# Designing a minibinder for precorrin-2 dehydrogenase

Our target is precorrin-2 dehydrogenase from Bacteroidales.

Target sequence: MKQFVPFLVNINNKNILIIGGGKAALLKAKGIYRFTSRVTILAPHITNELMEYPFRFIRREYKAGTVDDFFMVYACTDNAEINKEIGIECQRKNILYSVCDNPDMSSFVTPAIYKNDDVTISVGTNGNNPLKAIFIRNQIQQLIENNILKIENIIE

Starting binder: DEYDILEEIMAAVKKVDQKALIKLIKELVEESDGNSEEIQELKEALDNYENTKDHEAMDELVEAIYILYNAEKRERKRR

Folding the sequences together gives this model.
Amino acid sequence: MKQFVPFLVNINNKNILIIGGGKAALLKAKGIYRFTSRVTILAPHITNELMEYPFRFIRREYKAGTVDDFFMVYACTDNAEINKEIGIECQRKNILYSVCDNPDMSSFVTPAIYKNDDVTISVGTNGNNPLKAIFIRNQIQQLIENNILKIENIIE
Amino acid sequence: DEYDILEEIMAAVKKVDQKALIKLIKELVEESDGNSEEIQELKEALDNYENTKDHEAMDELVEAIYILYNAEKRERKRR
């Protein structure tokens, strides 16, 4: 069982790589796009929905060395052995990485997130209970939207 | 019956019982002979969750369930 500690990571001017062009890659792209557009998608086939994002797109298969210029990598292909290979390379090179089908291999996991312009609230369950994480996030969102939990103009 | 399973699925969501939720969704998908858009979206969401097991995939899976449940609820009231 992995133990994750929460951090806020500065990704300003950092390049992010998503290896994969299908549904799993799309979900990660949707998530990270809330924070940056400095994203490269690398896959031999990339879905049309993913191509609507203002990202860089490289149509080829993963090969060793692909990760070298990136701060953060998502390994989200439809092949678990390729995803494992990407994770091992990132680990050796001290690159932040997520293996989409194996959070236990990952150096980071993404929590459930509520975000407005200047406040981010995250709920983490160490990758073990996504339903619980989204349930708690949704309750927090409802309290904010109903003006029960105040996150703006607190000092005024 | 598909609606009875959907009621159990909704109960699993409310109880935050992830293990029961996934088991019941698998049973629903396996027993469904429908080809509705809602069933196809549920199958895809389930497959994606099984492959990633992250909160983003769970969000989409729960949404697909709510859409299917509400569609079935409307169909029953029209009869």

Nothing here rests on binding measurements; every structure and every effect is predicted.

## Helix 4 and the contacts on helices 2 and 3

We begin with D59I, which in simulations of the complex is predicted to bind far less favorably than the starting binder, our template. On binder helix 4, Asp59 lies against target Ile134 and forms a salt bridge with target Arg137. The mutant cannot be placed reliably, so we can only guess that a bulky side chain branching next to the backbone fits poorly here.

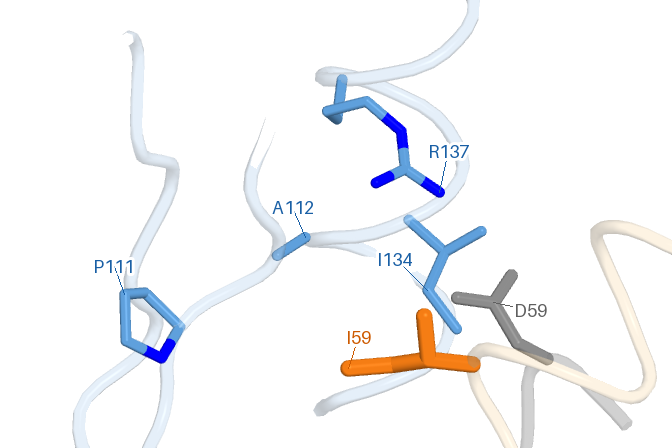
D59I near target Ile134 and Arg137, with the old side chain gray, the new one orange and target residues blue. The close-ups each come from a single predicted structure, whose polar contacts are dashed; only those that persist from model to model count as bonds in the text.

T52R+K53Q+E56W, applied to this binder, yields a much looser predicted complex with no dependable structure. In the template, Thr52 rests on target Ala24 and Cys100, Lys53 only grazes the target, and Glu56 pairs with target Lys28. Crowding or lost charge pairing could be responsible, but we cannot single out one substitution.

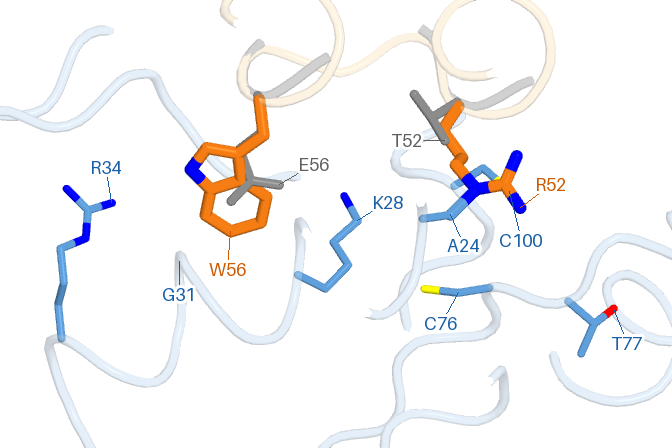
T52R and E56W near target Ala24, Lys28 and Cys100.

Think of Q18N as a downgrade to predicted binding. Gln18, on binder helix 2, packs against target Leu131 and hydrogen-bonds to its backbone. Asparagine offers the same amide on a shorter stalk and may not reach, though the mutant's placement is too uncertain to tell.

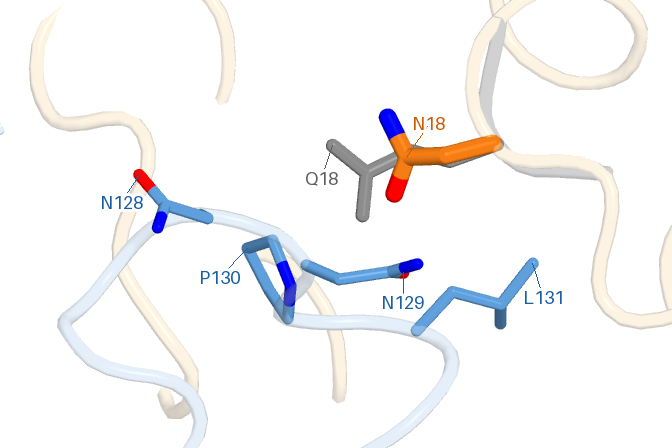
Q18N beside target Asn129, Pro130 and Leu131.

If the binder is given T52L, it is expected to bind the target better. This helix 3 position touches target Ala24 and Cys100 both before and after. Leucine presumably covers that nonpolar patch more fully, with no hydroxyl to bury. This mutant becomes our template.

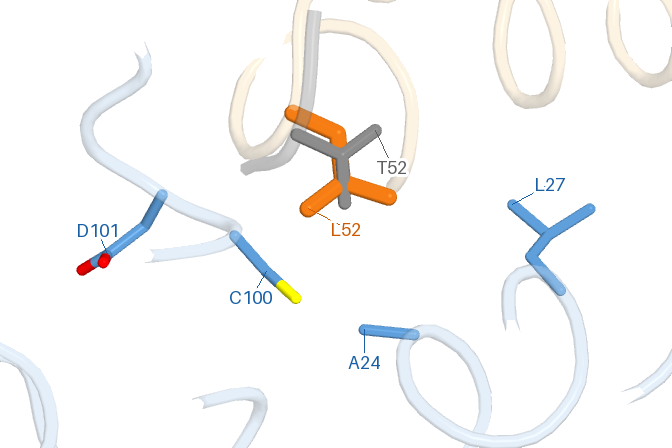
T52L near target Ala24 and Cys100.

For E60D, predicted binding is steady. In the current template, Glu60 on helix 4 simply leans on target Leu27, and the shorter aspartate does the same with the same charge. We keep glutamate.

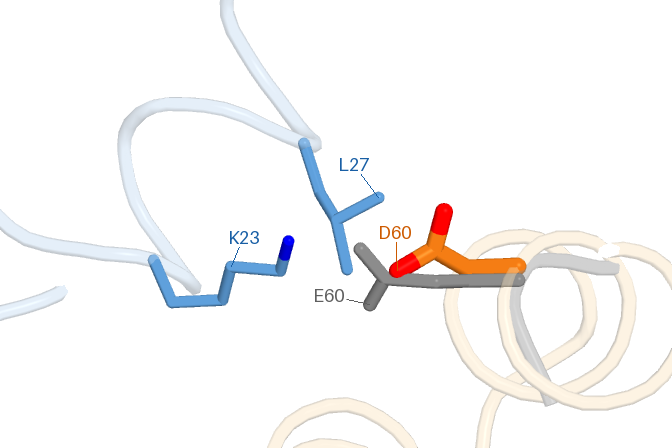
E60D near target Lys23 and Leu27.

## The loop at position 17 and the face of helix 4

In simulations, the D17Y mutant is predicted to bind less favorably than the template. Aspartate and tyrosine alike only brush target Leu131 from this binder loop, so the contacts do not explain the loss.

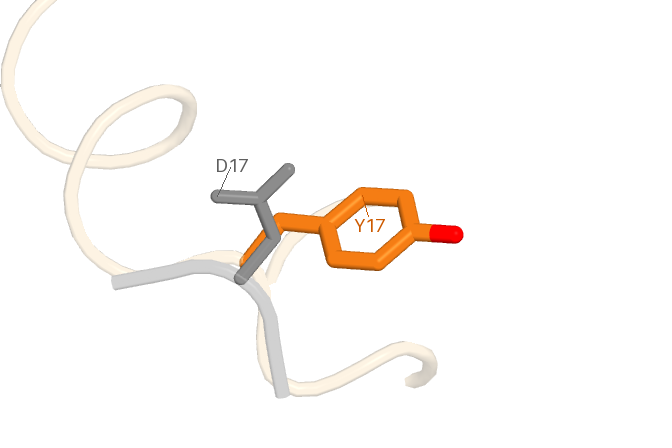
D17Y, with no target residue close enough to be drawn.

E56W, now applied alone, yields a looser predicted binder. The tryptophan spreads over target Leu27, Lys28, Gly31 and Thr110, and binder His55 picks up target Ile134. But the salt bridge from Glu56 to target Lys28 is gone, and the extra packing apparently cannot make up for it.

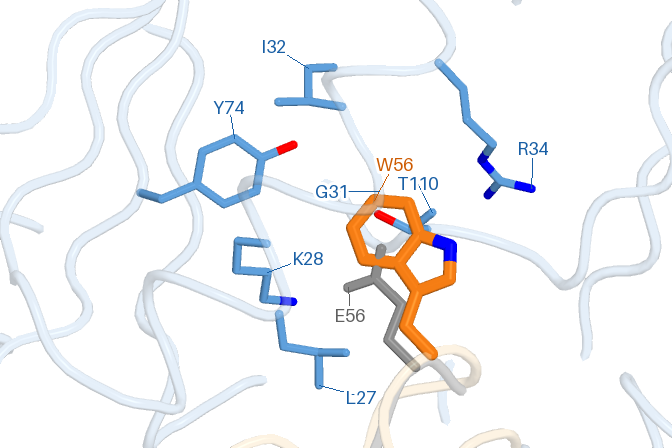
E56W among target Leu27, Lys28, Gly31 and Thr110.

Think of E56S as a step down in modelled binding. Serine hardly reaches target Leu27 and cannot form the bridge to target Lys28, although binder Glu60 gains one with target Lys30. With both a large and a small neutral residue falling short, the charge at 56 probably matters.

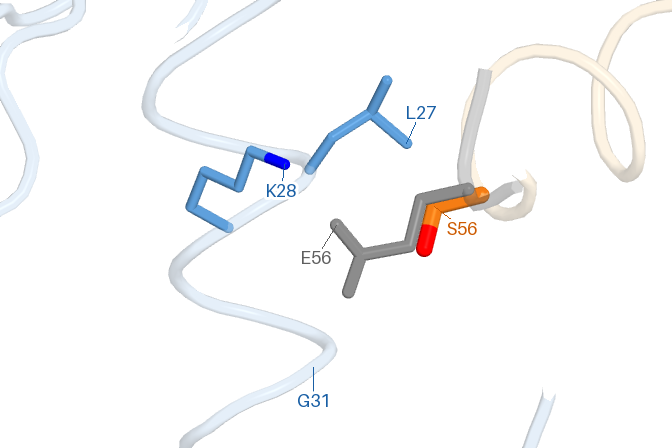
E56S near target Leu27, Lys28 and Gly31.

Given K14R+L52V+D59Q, the binder is expected to bind worse. Arg14 loses a faint touch on target Phe135, while the smaller Val52 still meets target Ala24 and Cys100. Gln59 stays on target Ile134 and trades its salt bridge for hydrogen bonds to target Arg137 and Asn138. Binder Glu56 also loses its bridge to target Lys28, so several causes are possible.

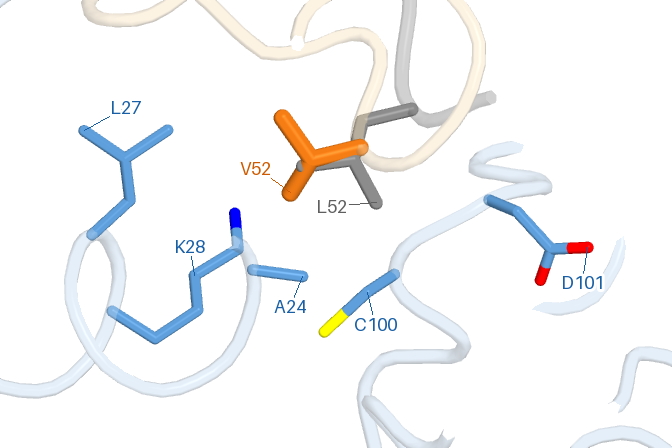
L52V near target Ala24, Lys28 and Cys100.

For Q18N+H55T+D59L, computed binding is about level with the template. Asn18 gives up the hydrogen bond to target Leu131, Thr55 the one to target Thr110, and Leu59 the bridge to target Arg137. In return, Thr55 reaches target Ile134, binder Glu56 meets target Thr110, and binder Glu60 pairs with target Lys30. Gains may be offsetting losses, and the template stays.

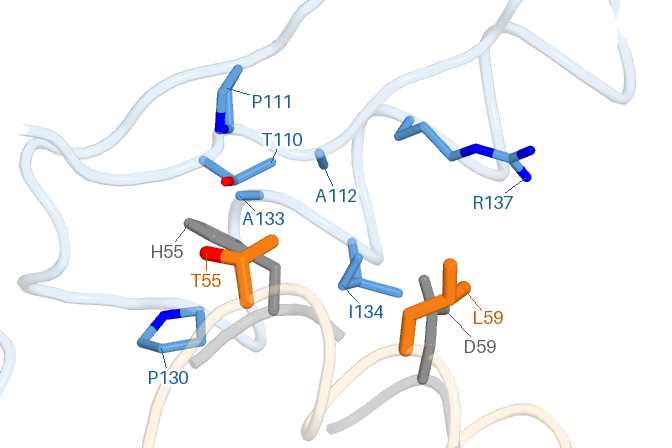
H55T and D59L near target Thr110, Pro111, Ile134 and Arg137.

## Around target Leu131 and Ile134

In simulations, V16A+M58F+E60D is predicted to bind far less favorably than the template, and its position on the target is unresolved. Binder Val16 normally contacts target Leu131, Lys132 and Phe135, while binder Met58 nestles against target Pro130, Leu131 and Ile134. Since E60D alone was neutral, suspicion falls on shrinking the valine, replacing flexible methionine with a rigid ring, or both.

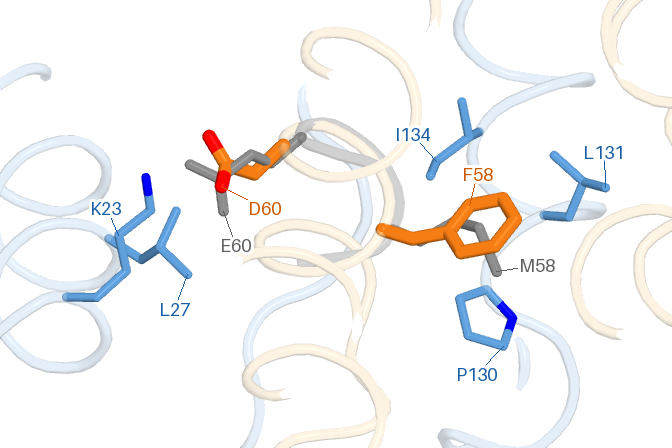
M58F and E60D near target Leu27, Pro130, Leu131 and Ile134.

D59G yields a tighter predicted binder. Glycine gives up the salt bridge and scarcely touches target Ile134 or Arg137, but look at its neighbors. Binder His55 exchanges target Ala112 for Ala133, Glu56 gains target Thr110, and Glu60 pairs with target Lys30. Removing the side chain may let helix 4 settle more comfortably, despite glycine's usual cost in a helix. We carry this mutant forward.

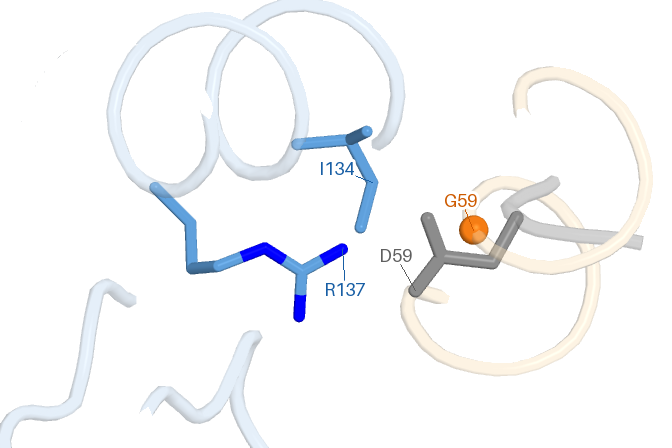
D59G opposite target Ile134 and Arg137.

## The end of helix 3 and the start of helix 4

Think of N51H+L52Y+K53F as a large downgrade to predicted binding, with no trustworthy model of the complex. In the template, Asn51 and Lys53 only skim target Asp101 and Pro130, respectively, while Leu52 sits on target Ala24 and Cys100. Three consecutive rings may be too much bulk where helix 3 runs into its loop.

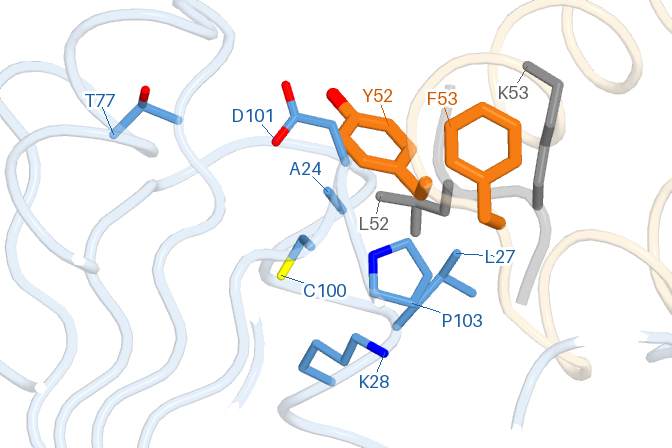
L52Y and K53F near target Ala24, Cys100, Asp101 and Pro103.

With V13I+E27K+H55N, the binder is expected to bind better. Ile13 on helix 1 grazes target Phe135 just as valine did, and binder position 27 makes no lasting target contact with either charge. Asn55 keeps histidine's hydrogen bond to the backbone of target Thr110 and its packing on Pro111, but leaves target Pro130 and Ala133. The contacts do not reveal the source of the gain, and all three substitutions enter the template together.

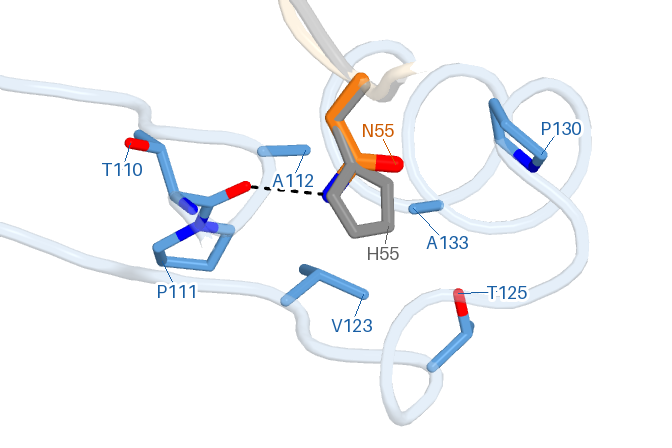
H55N near target Thr110, Pro111, Pro130 and Ala133.

For N51P, predicted binding is essentially unchanged. Asparagine lightly touches target Ala24 and Asp101, and proline lightly touches target Cys100 and Asp101. This position seems peripheral, and we keep asparagine.

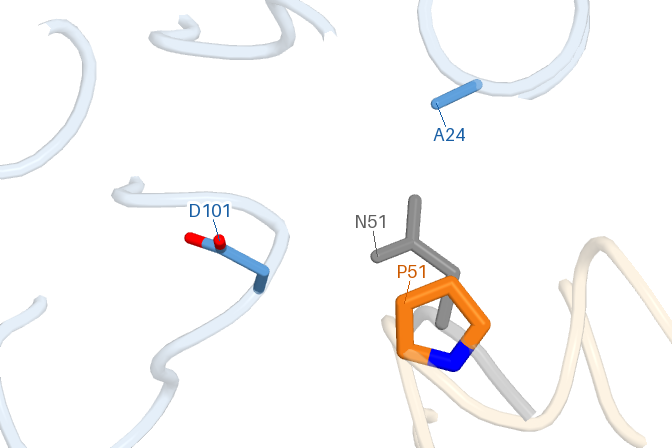
N51P near target Ala24 and Asp101.

## The patch from target Asn129 to Phe135

In simulations, L21F is predicted to bind about as favorably as the template. Either side chain on binder helix 2 packs against target Leu131, while the mutant loses the hydrogen bond from binder Asn48 to the backbone of target Lys23. The ring brings no net benefit, so leucine stays.

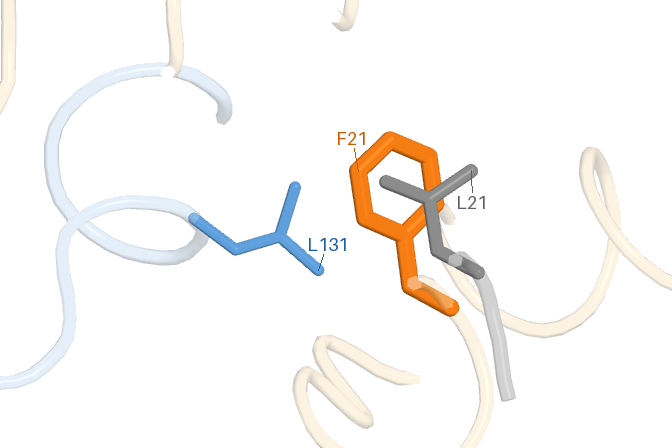
L21F beside target Leu131.

K14V+V16T+E56D yields a looser predicted binder. Binder Val14 and Ile13 now pack on target Phe135, and Ile13 also reaches target Leu131, but the more polar Thr16 lets go of that leucine. Asp56 keeps the bridge to target Lys28 yet loses target Thr110. Binder Asn48 drops its hydrogen bond, and binder Tyr49 leaves target Pro130. Together, the losses seem to outweigh the new packing.

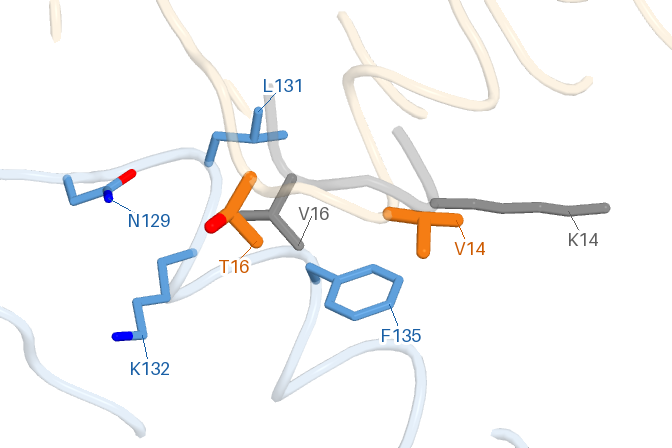
K14V and V16T near target Leu131, Lys132 and Phe135.

Think of Q18R+L52E+E56I as a major setback for predicted binding. It replaces the amide that bonds to target Leu131, puts a charge where leucine covered target Ala24 and Cys100, and removes an acidic partner of target Lys28. Any of these could hurt, and the mutant has no reliable placement to help us decide.

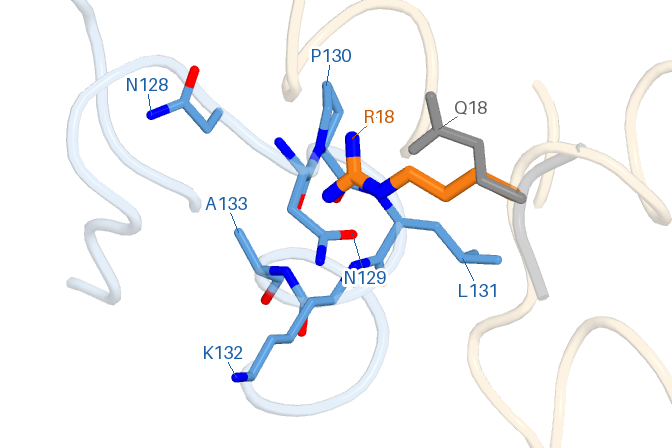
Q18R near target Asn129, Pro130 and Leu131, with the mutant laid onto the earlier design's pose.

## What the target wants

Our best design carries V13I+E27K+T52L+H55N+D59G. It has a confidently modelled interface and is predicted to bind far better than the starting binder.

Final binder: DEYDILEEIMAAIKKVDQKALIKLIKKLVEESDGNSEEIQELKEALDNYENLKDNEAMGELVEAIYILYNAEKRERKRR

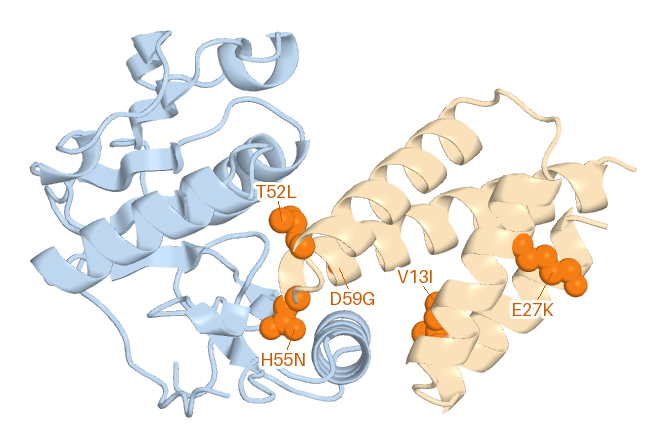
The whole final complex, with the target pale blue, the binder pale orange and side chains that differ from the start as orange spheres.

The predictions favor nonpolar cover for the target surface around Leu131, supplied by binder Val16, Met58 and either leucine or phenylalanine at 21. They also favor leucine at binder position 52, over target Ala24 and Cys100.

Among polar contacts, they favor glutamine at 18, long enough to reach the backbone of target Leu131, and glutamate at 56, facing target Lys28. Binder Asn48 and Asn55 bond to the target backbone at Lys23 and Thr110, and binder Asp54 and Glu60 pair with target Lys28 and Lys30, though the individual worth of these contacts is unsettled. At 59, glycine is preferred even at the price of a salt bridge.

They disfavor isoleucine at 59, tyrosine at 17 and neutral replacements for Glu56. Bulky or charged residues at 52 and changes to Val16 or Met58 also call for caution, although that evidence comes only from mutants with several substitutions.